Mutating a nanobody against a Cryobacterium nucleotidyltransferase domain

The target is a nucleotidyltransferase domain-containing protein from an unclassified Cryobacterium.

Target sequence, possibly a single domain: MNARQELNRRVAAFADSSAPEGVTVALYGSVARGDSTKTSDVDLLVVFPDEVALDDRDEFVTGLRDNVQLWTGNDAQIYDLTESSLTRQKEDGDPIVDSWASEGIVVFGNSTLGMRKAP

Starting nanobody, numbered sequentially along the chain: QVQLQESGGGSVQAGGSLRLSCVASGSTSSIIIIDWYRQAPGKQRELVAGISSSGSTSYGDFVKGRFTISRDNAKNTVYLQMDSLKPEDTAVYYCAAASVGPGLRAVTYWGHGTQVTVSS

Co-folded model of the target and the binder:
Amino acid sequence: MNARQELNRRVAAFADSSAPEGVTVALYGSVARGDSTKTSDVDLLVVFPDEVALDDRDEFVTGLRDNVQLWTGNDAQIYDLTESSLTRQKEDGDPIVDSWASEGIVVFGNSTLGMRKAP
Amino acid sequence: QVQLQESGGGSVQAGGSLRLSCVASGSTSSIIIIDWYRQAPGKQRELVAGISSSGSTSYGDFVKGRFTISRDNAKNTVYLQMDSLKPEDTAVYYCAAASVGPGLRAVTYWGHGTQVTVSS
């Protein structure tokens, strides 16, 4: 089992135990592309349903960041937003959405932006 | 807090089998993954197999289908069935629990290890 497969397994288990209902978690960036180094940040996208309260979002994001940093020893960079905010960014043509769509790997939750799911 | 107790180690001839057990006690509902690691003399500790609370399993590449991880939730026990053992499988095998406590704080708990020795 390689490091990305182990990361995916741990992120999925954490989200399964602790995420608000309806949350999607995906990898992107160098880890998702397969060109990361030992010191590369772990880039994660978290998409919340709009009805998830801000405090619940903040608790999940903080916990995910801390756990990923504990497991990997690397910085975790989490980009979190709501489903409606994602729709607006897509409609606005934000290039980051294209990056997520092309390189993202869904680790937990629904396939969004046509991202592939972790194996 | 979580406590882990390994058992089932021992000596076996190459080609033989062993079954390791890891019994978890304490705050076991906080465990999200139980893993087996191994460490041979002079080598780094390496992941052998893992099983999540949802039952998803993973294996180190060197396992090549020879080992099977499984779980008995009623007994809070994770098993590692090791078949077709080779001398290079000789190591101390450790059980580890990835746990998420209050405030979603991550902690890893380790067992004390059990020796596996495979003779040629």

Every structure and outcome here comes from computational prediction, and none has been measured in an experiment.

The first candidate carries S52E in CDR2 and G103P in CDR3, where the old residues graze the target's A13 and E59, respectively. The calculation strongly disfavors the pair and finds no reliable way to dock the nanobody. Proline may restrict a bend that CDR3 needs, though the two effects cannot be separated here. The starting design remains the running best.

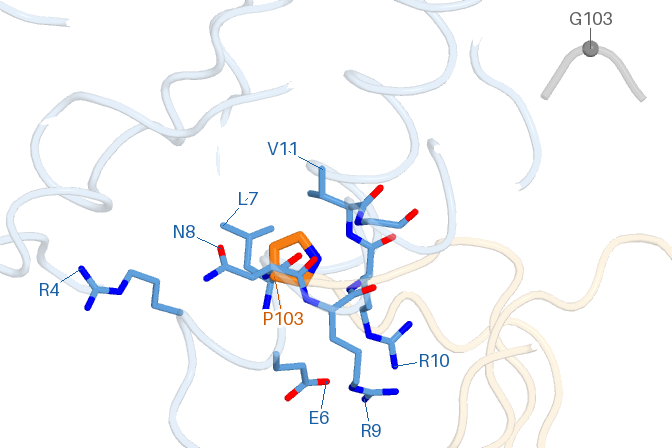
G103P overlaid on the earlier pose with target residues including E6, R9 and R10, showing the old side chain in gray, the new in orange and the target in blue. These views use one predicted model apiece and draw its polar contacts as dashes; the text goes by what most predictions agree on, which may be fewer bonds.

The next candidate combines S58A in CDR2 with T108E in CDR3. S58 rests against the target's M1, while T108 has no lasting contact. This is a predicted gain, and both mutations enter the running best. A58 only brushes the target's M1 and R9, but E108 forms a salt bridge with its R10. Pairing an acid with that arginine is the likelier explanation, although neither mutation is tested alone.

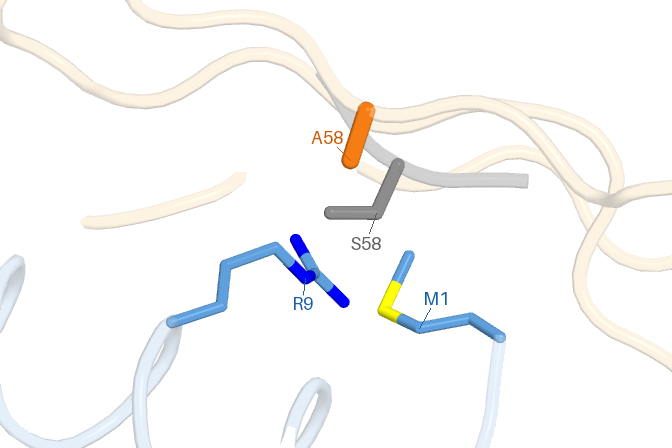
S58A with the target's M1 and R9.

I34T changes a CDR1 residue with no regular target contact, and A106G removes the methyl from a CDR3 residue that lies against the target's N67 and hydrogen bonds to it through the backbone. Together they are predicted to be helpful, so both are kept. T34 still makes no regular contact, and G106 loses the hydrogen bond, just skimming the target's N67 and L70. The contacts do not explain the gain.

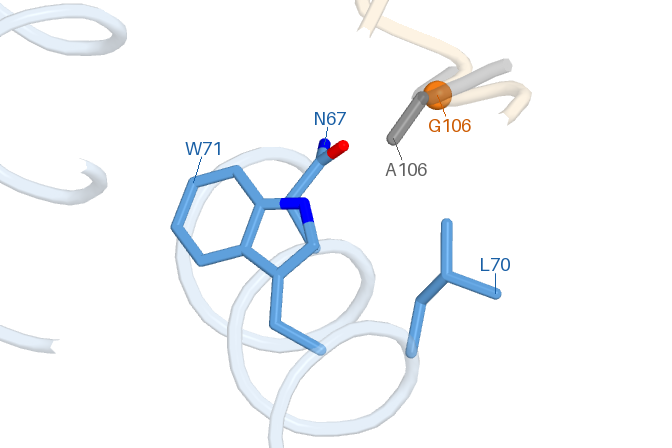
A106G with the target's N67, L70 and W71.

I32Y in CDR1 comes with I51E in CDR2. I32 sits against the target's A13 and F14, and I51 lightly touches its R9. The result is a large predicted loss, with no trustworthy pose. Tyrosine may be too bulky for the spot that isoleucine fills. Position 51 also usually points into a nanobody's core, where a charge would be costly.

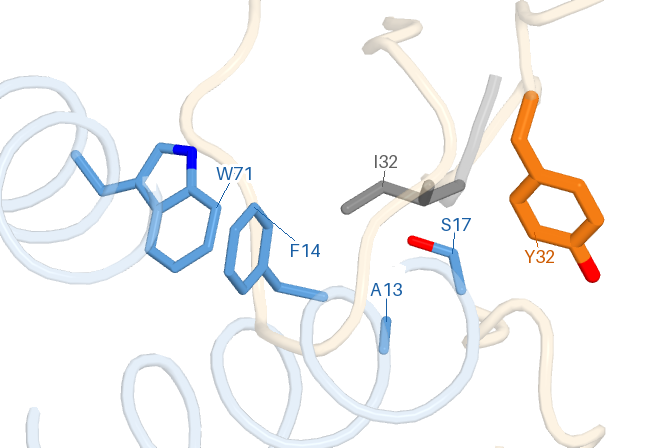
I32Y overlaid on the earlier pose, with the target's A13, F14, S17 and W71.

Two glycines change next, through G50N in CDR2 and G106R in CDR3. G50 is just within reach of the target's R9, and G106 of its N67 and L70. The pair is predicted to be very harmful, and the complex has no dependable arrangement. One possibility is that these positions lie too close to the target's helices to accept much of a side chain.

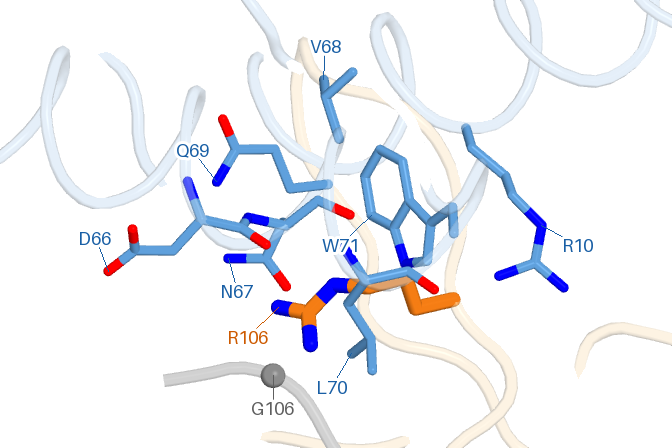
G106R overlaid on the earlier pose, with target residues including N67, L70 and W71.

G103N and L104R alter neighbors in CDR3. G103 grazes the target's E59, while L104 nestles against its F14, S18 and E59 and makes a backbone hydrogen bond to N67. The calculation strongly disfavors this candidate. N103 has no lasting contact, yet R104 keeps the leucine's partners and adds packing on the target's F60, a hydrogen bond to the S18 backbone and a salt bridge with E59. These extra contacts do not account for the loss. Burying a charge among phenylalanines may cost more than the salt bridge returns, or asparagine may disturb the loop.

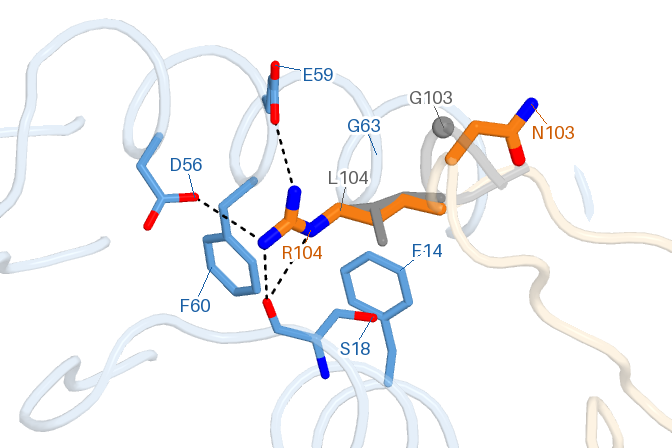
L104R and G103N with target residues including F14, S18, E59 and F60.

L104R appears again, now with G50W, replacing the leucine beside the target's F14, S18 and E59 and the glycine near its R9. Another large predicted loss follows, this time without a credible pose. Both candidates with R104 fare badly, which suggests that leucine suits the site better, but tryptophan at a glycine position could be disruptive enough by itself.

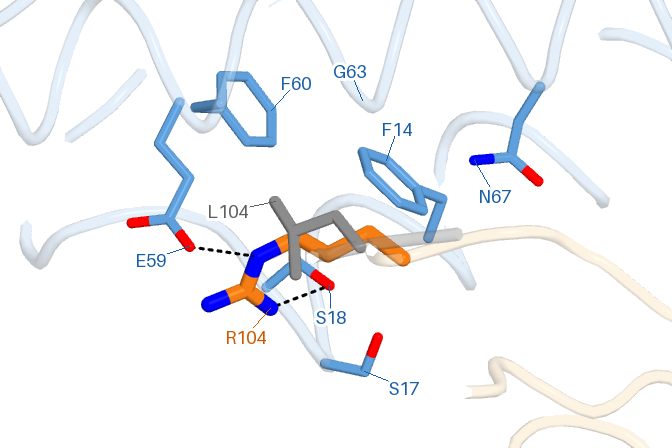
L104R with target residues including F14, S18, E59 and F60.

The next candidate pairs D35E in CDR1 with Y59F in CDR2. D35 forms salt bridges with the target's R9 and R10 while lying near the like charge of its E6, and Y59 brushes its M1. Conservative as they look, the mutations are predicted to be very harmful, and no convincing complex emerges. A longer acid might miss the arginines or come too close to E6, though the lost tyrosine hydroxyl cannot be ruled out.

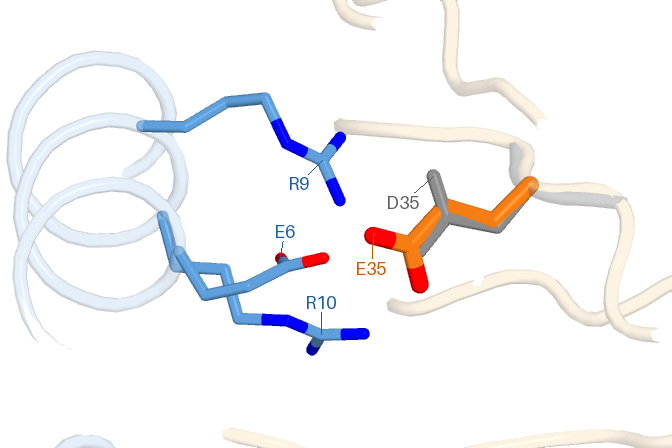
D35E overlaid on the earlier pose, with the target's E6, R9 and R10.

I32L reshapes the side chain that meets the target's A13 and F14, and A58V enlarges one that sits by its M1. This is a predicted loss. L32 holds on to F14 but gives up A13, while V58 touches both M1 and R9. Elsewhere, the nanobody's G106 gains a backbone hydrogen bond to the target's N67, and framework residue L47 comes away from M1. Isoleucine's shape may matter at 32, or valine may displace the target's N-terminus.

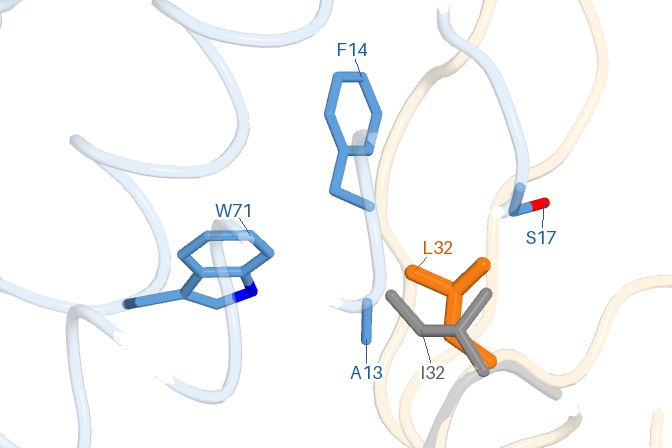
I32L with the target's A13, F14, S17 and W71.

I33E in CDR1 is tried with G106Q. I33 lies across the target's R9, R10 and A13, and G106 skims its N67 and L70. The calculation heavily disfavors the combination and cannot place it with confidence. An acid near two arginines sounds attractive, but isoleucine probably covers their nonpolar stems, a job glutamate does poorly. Glutamine may also be too long for position 106.

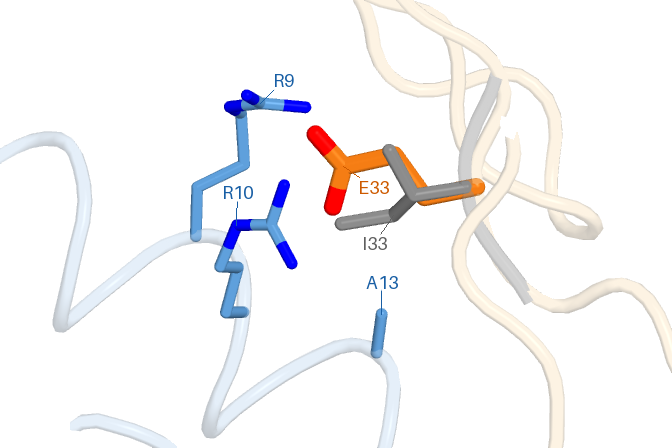
I33E overlaid on the earlier pose, with the target's R9, R10 and A13.

G50V and A58F both add bulk to CDR2, where G50 grazes the target's R9 and A58 rests on its M1. The predicted loss is large, and the docking is unreliable. Crowding near the start of the target's chain is a plausible cause, from either mutation or both.

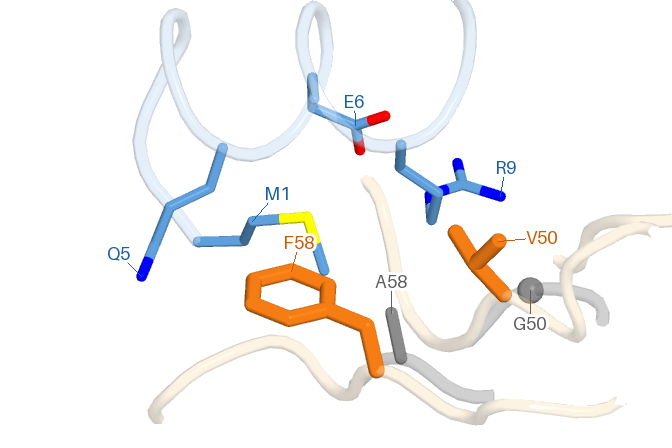
A58F and G50V overlaid on the earlier pose, with the target's M1, Q5, E6 and R9.

Y59S and G103L change residues in light contact with the target's M1 and E59, respectively. They are predicted to be harmless but no real help, so the running best stands. S59 and L103 brush the same partners as before. Both positions seem peripheral, and 103 evidently need not be glycine.

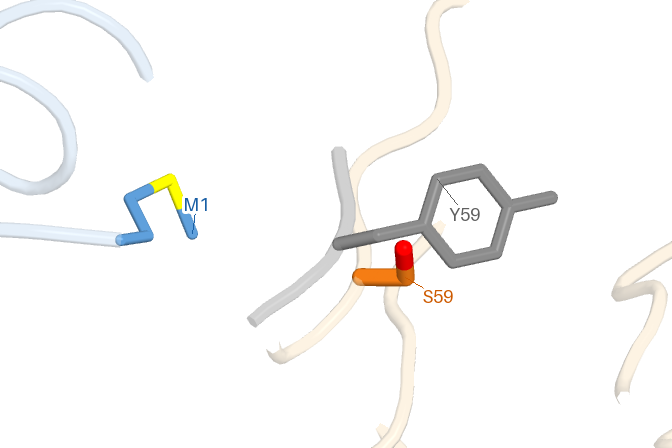
Y59S with the target's M1.

Three mutations arrive together in G50M, G103Y and E108D. The glycines lightly touch the target's R9 and E59, and E108 holds the salt bridge to its R10. This candidate is strongly disfavored and has no reliable pose. Asparagine, tryptophan, valine and methionine at 50 have now each accompanied that result, which points to a lack of room there, although each came with other changes.

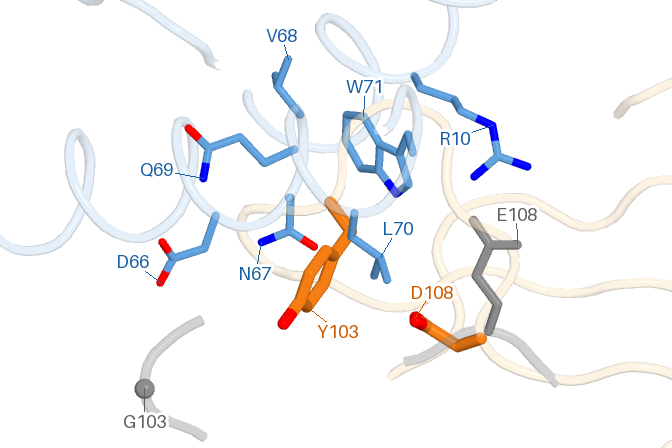
E108D and G103Y overlaid on the earlier pose, with target residues including R10, N67, L70 and W71.

I32V trims the residue against the target's A13 and F14, while V107W enlarges a CDR3 residue at the edge of its L70. The pair is predicted to be harmful. V32 touches the target's S17 in place of A13 and F14, W107 still only grazes L70, and the nanobody's L104 picks up the target's F60. As with leucine, position 32 loses part of its original fit, so isoleucine looks like the best match among those tried.

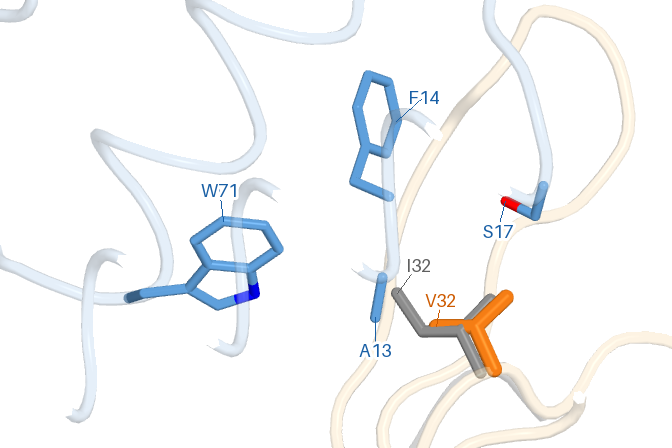
I32V with the target's A13, F14, S17 and W71.

The next candidate combines A58Y, V100L and V107M. A58 sits on the target's M1, V100 in CDR3 on its F14, and V107 brushes its L70. A large predicted loss results. Y58 and L100 keep their partners and M107 has no lasting contact, but the nanobody shifts: its I32 leaves the target's A13, its L47 leaves M1, and its D35 moves away from E6. Larger side chains at 58 or 100 may be levering it out of position.

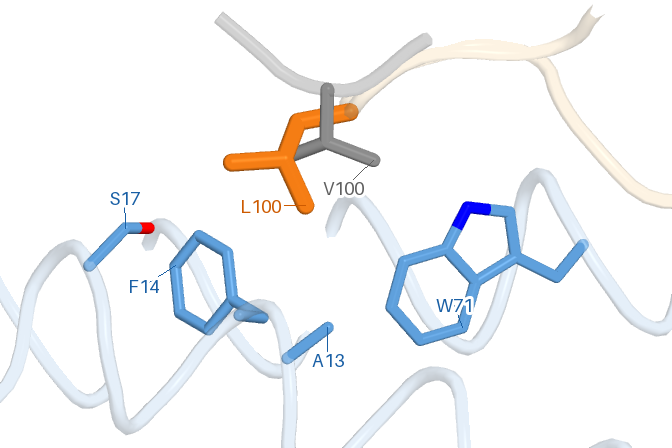
V100L with the old binder overlaid on the new pose, beside the target's A13, F14, S17 and W71.

S52E returns alongside the CDR3 mutations A98L and G106A. The old residues make only glancing contacts, S52 with the target's A13, A98 with its R10, and G106 with its N67 and L70. The calculation favors this candidate, and all three mutations join the running best. E52 now presses on A13, L98 lies against R10 and W71, and A106 meets N67 and W71 and hydrogen bonds to N67 through its backbone. The nanobody's D35 gives up its salt bridge with R10. Filling the space around the target's W71 with nonpolar groups may drive the gain, though no mutation is isolated. Since E52 is acceptable here, proline becomes the likelier problem in the first candidate.

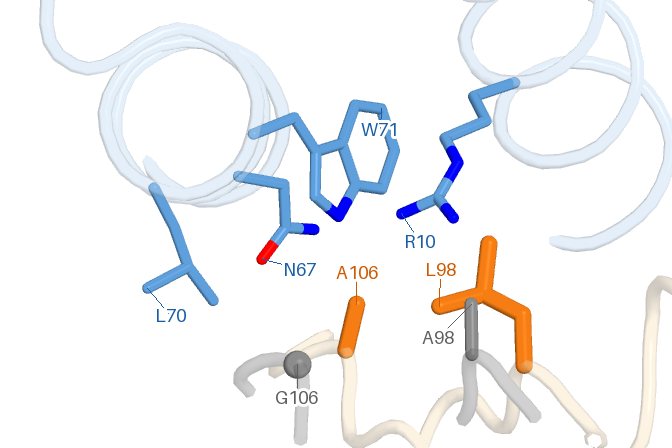
G106A and A98L with the target's R10, N67, L70 and W71.

E52L replaces the glutamate against the target's A13, and E108D shortens the acid paired with its R10. The predicted effect is neutral, leaving the running best unchanged. L52 contacts both R9 and A13, and D108 keeps the salt bridge. Position 52 apparently needs no charge, and either acid seems to serve at 108, which adds to the suspicion that G50M or G103Y caused the earlier loss involving E108D.

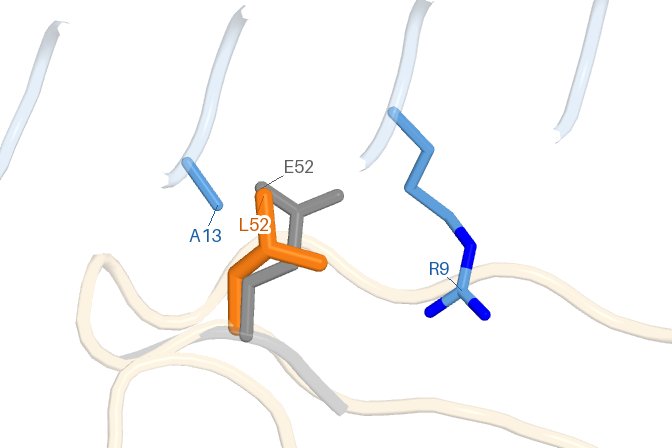
E52L with the target's R9 and A13.

The best design overall carries I34T, S52E, S58A, A98L and T108E, with position 106 back at its original alanine. The calculation favors it by a wide margin over the start and models its interface with confidence.

Final sequence: QVQLQESGGGSVQAGGSLRLSCVASGSTSSIIITDWYRQAPGKQRELVAGIESSGSTAYGDFVKGRFTISRDNAKNTVYLQMDSLKPEDTAVYYCAALSVGPGLRAVEYWGHGTQVTVSS

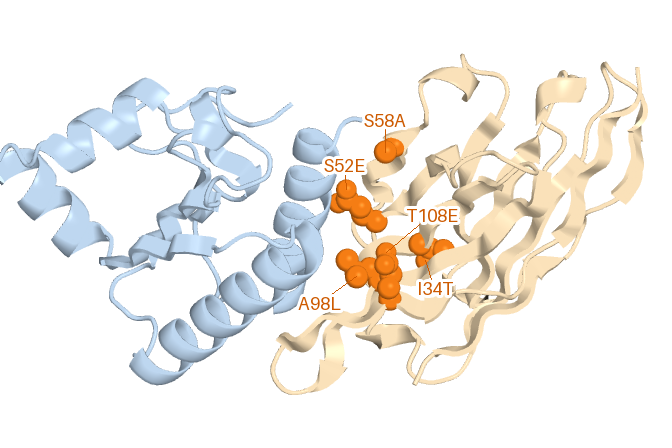
The whole final complex, with the target in pale blue, the binder in pale orange and side chains that differ from the start as orange spheres.

On this largely helical site, the predictions favor well-fitted nonpolar side chains supported by acids. The nanobody's I32 and I33 cover the target helix from R9 to F14, V100 and L104 meet F14, and L98 and A106 meet W71. The backbones of L104 and A106 hydrogen bond to the target's N67, while framework L47 rests on its M1. Aspartate at 35 pairs with the target's R9, and either acid at 108 pairs with R10. Position 52 accepts glutamate or leucine against A13.

The predictions also favor keeping glycine at 50, alanine at 58, and alanine or glycine at 106. The changes to avoid are added bulk at those positions, replacing I32, putting a charge at 33, 51 or 104, lengthening D35, and proline at 103. Each was tried only alongside other mutations, so the warnings that recur, at 32, 50, 58, 104 and 106, deserve the most weight.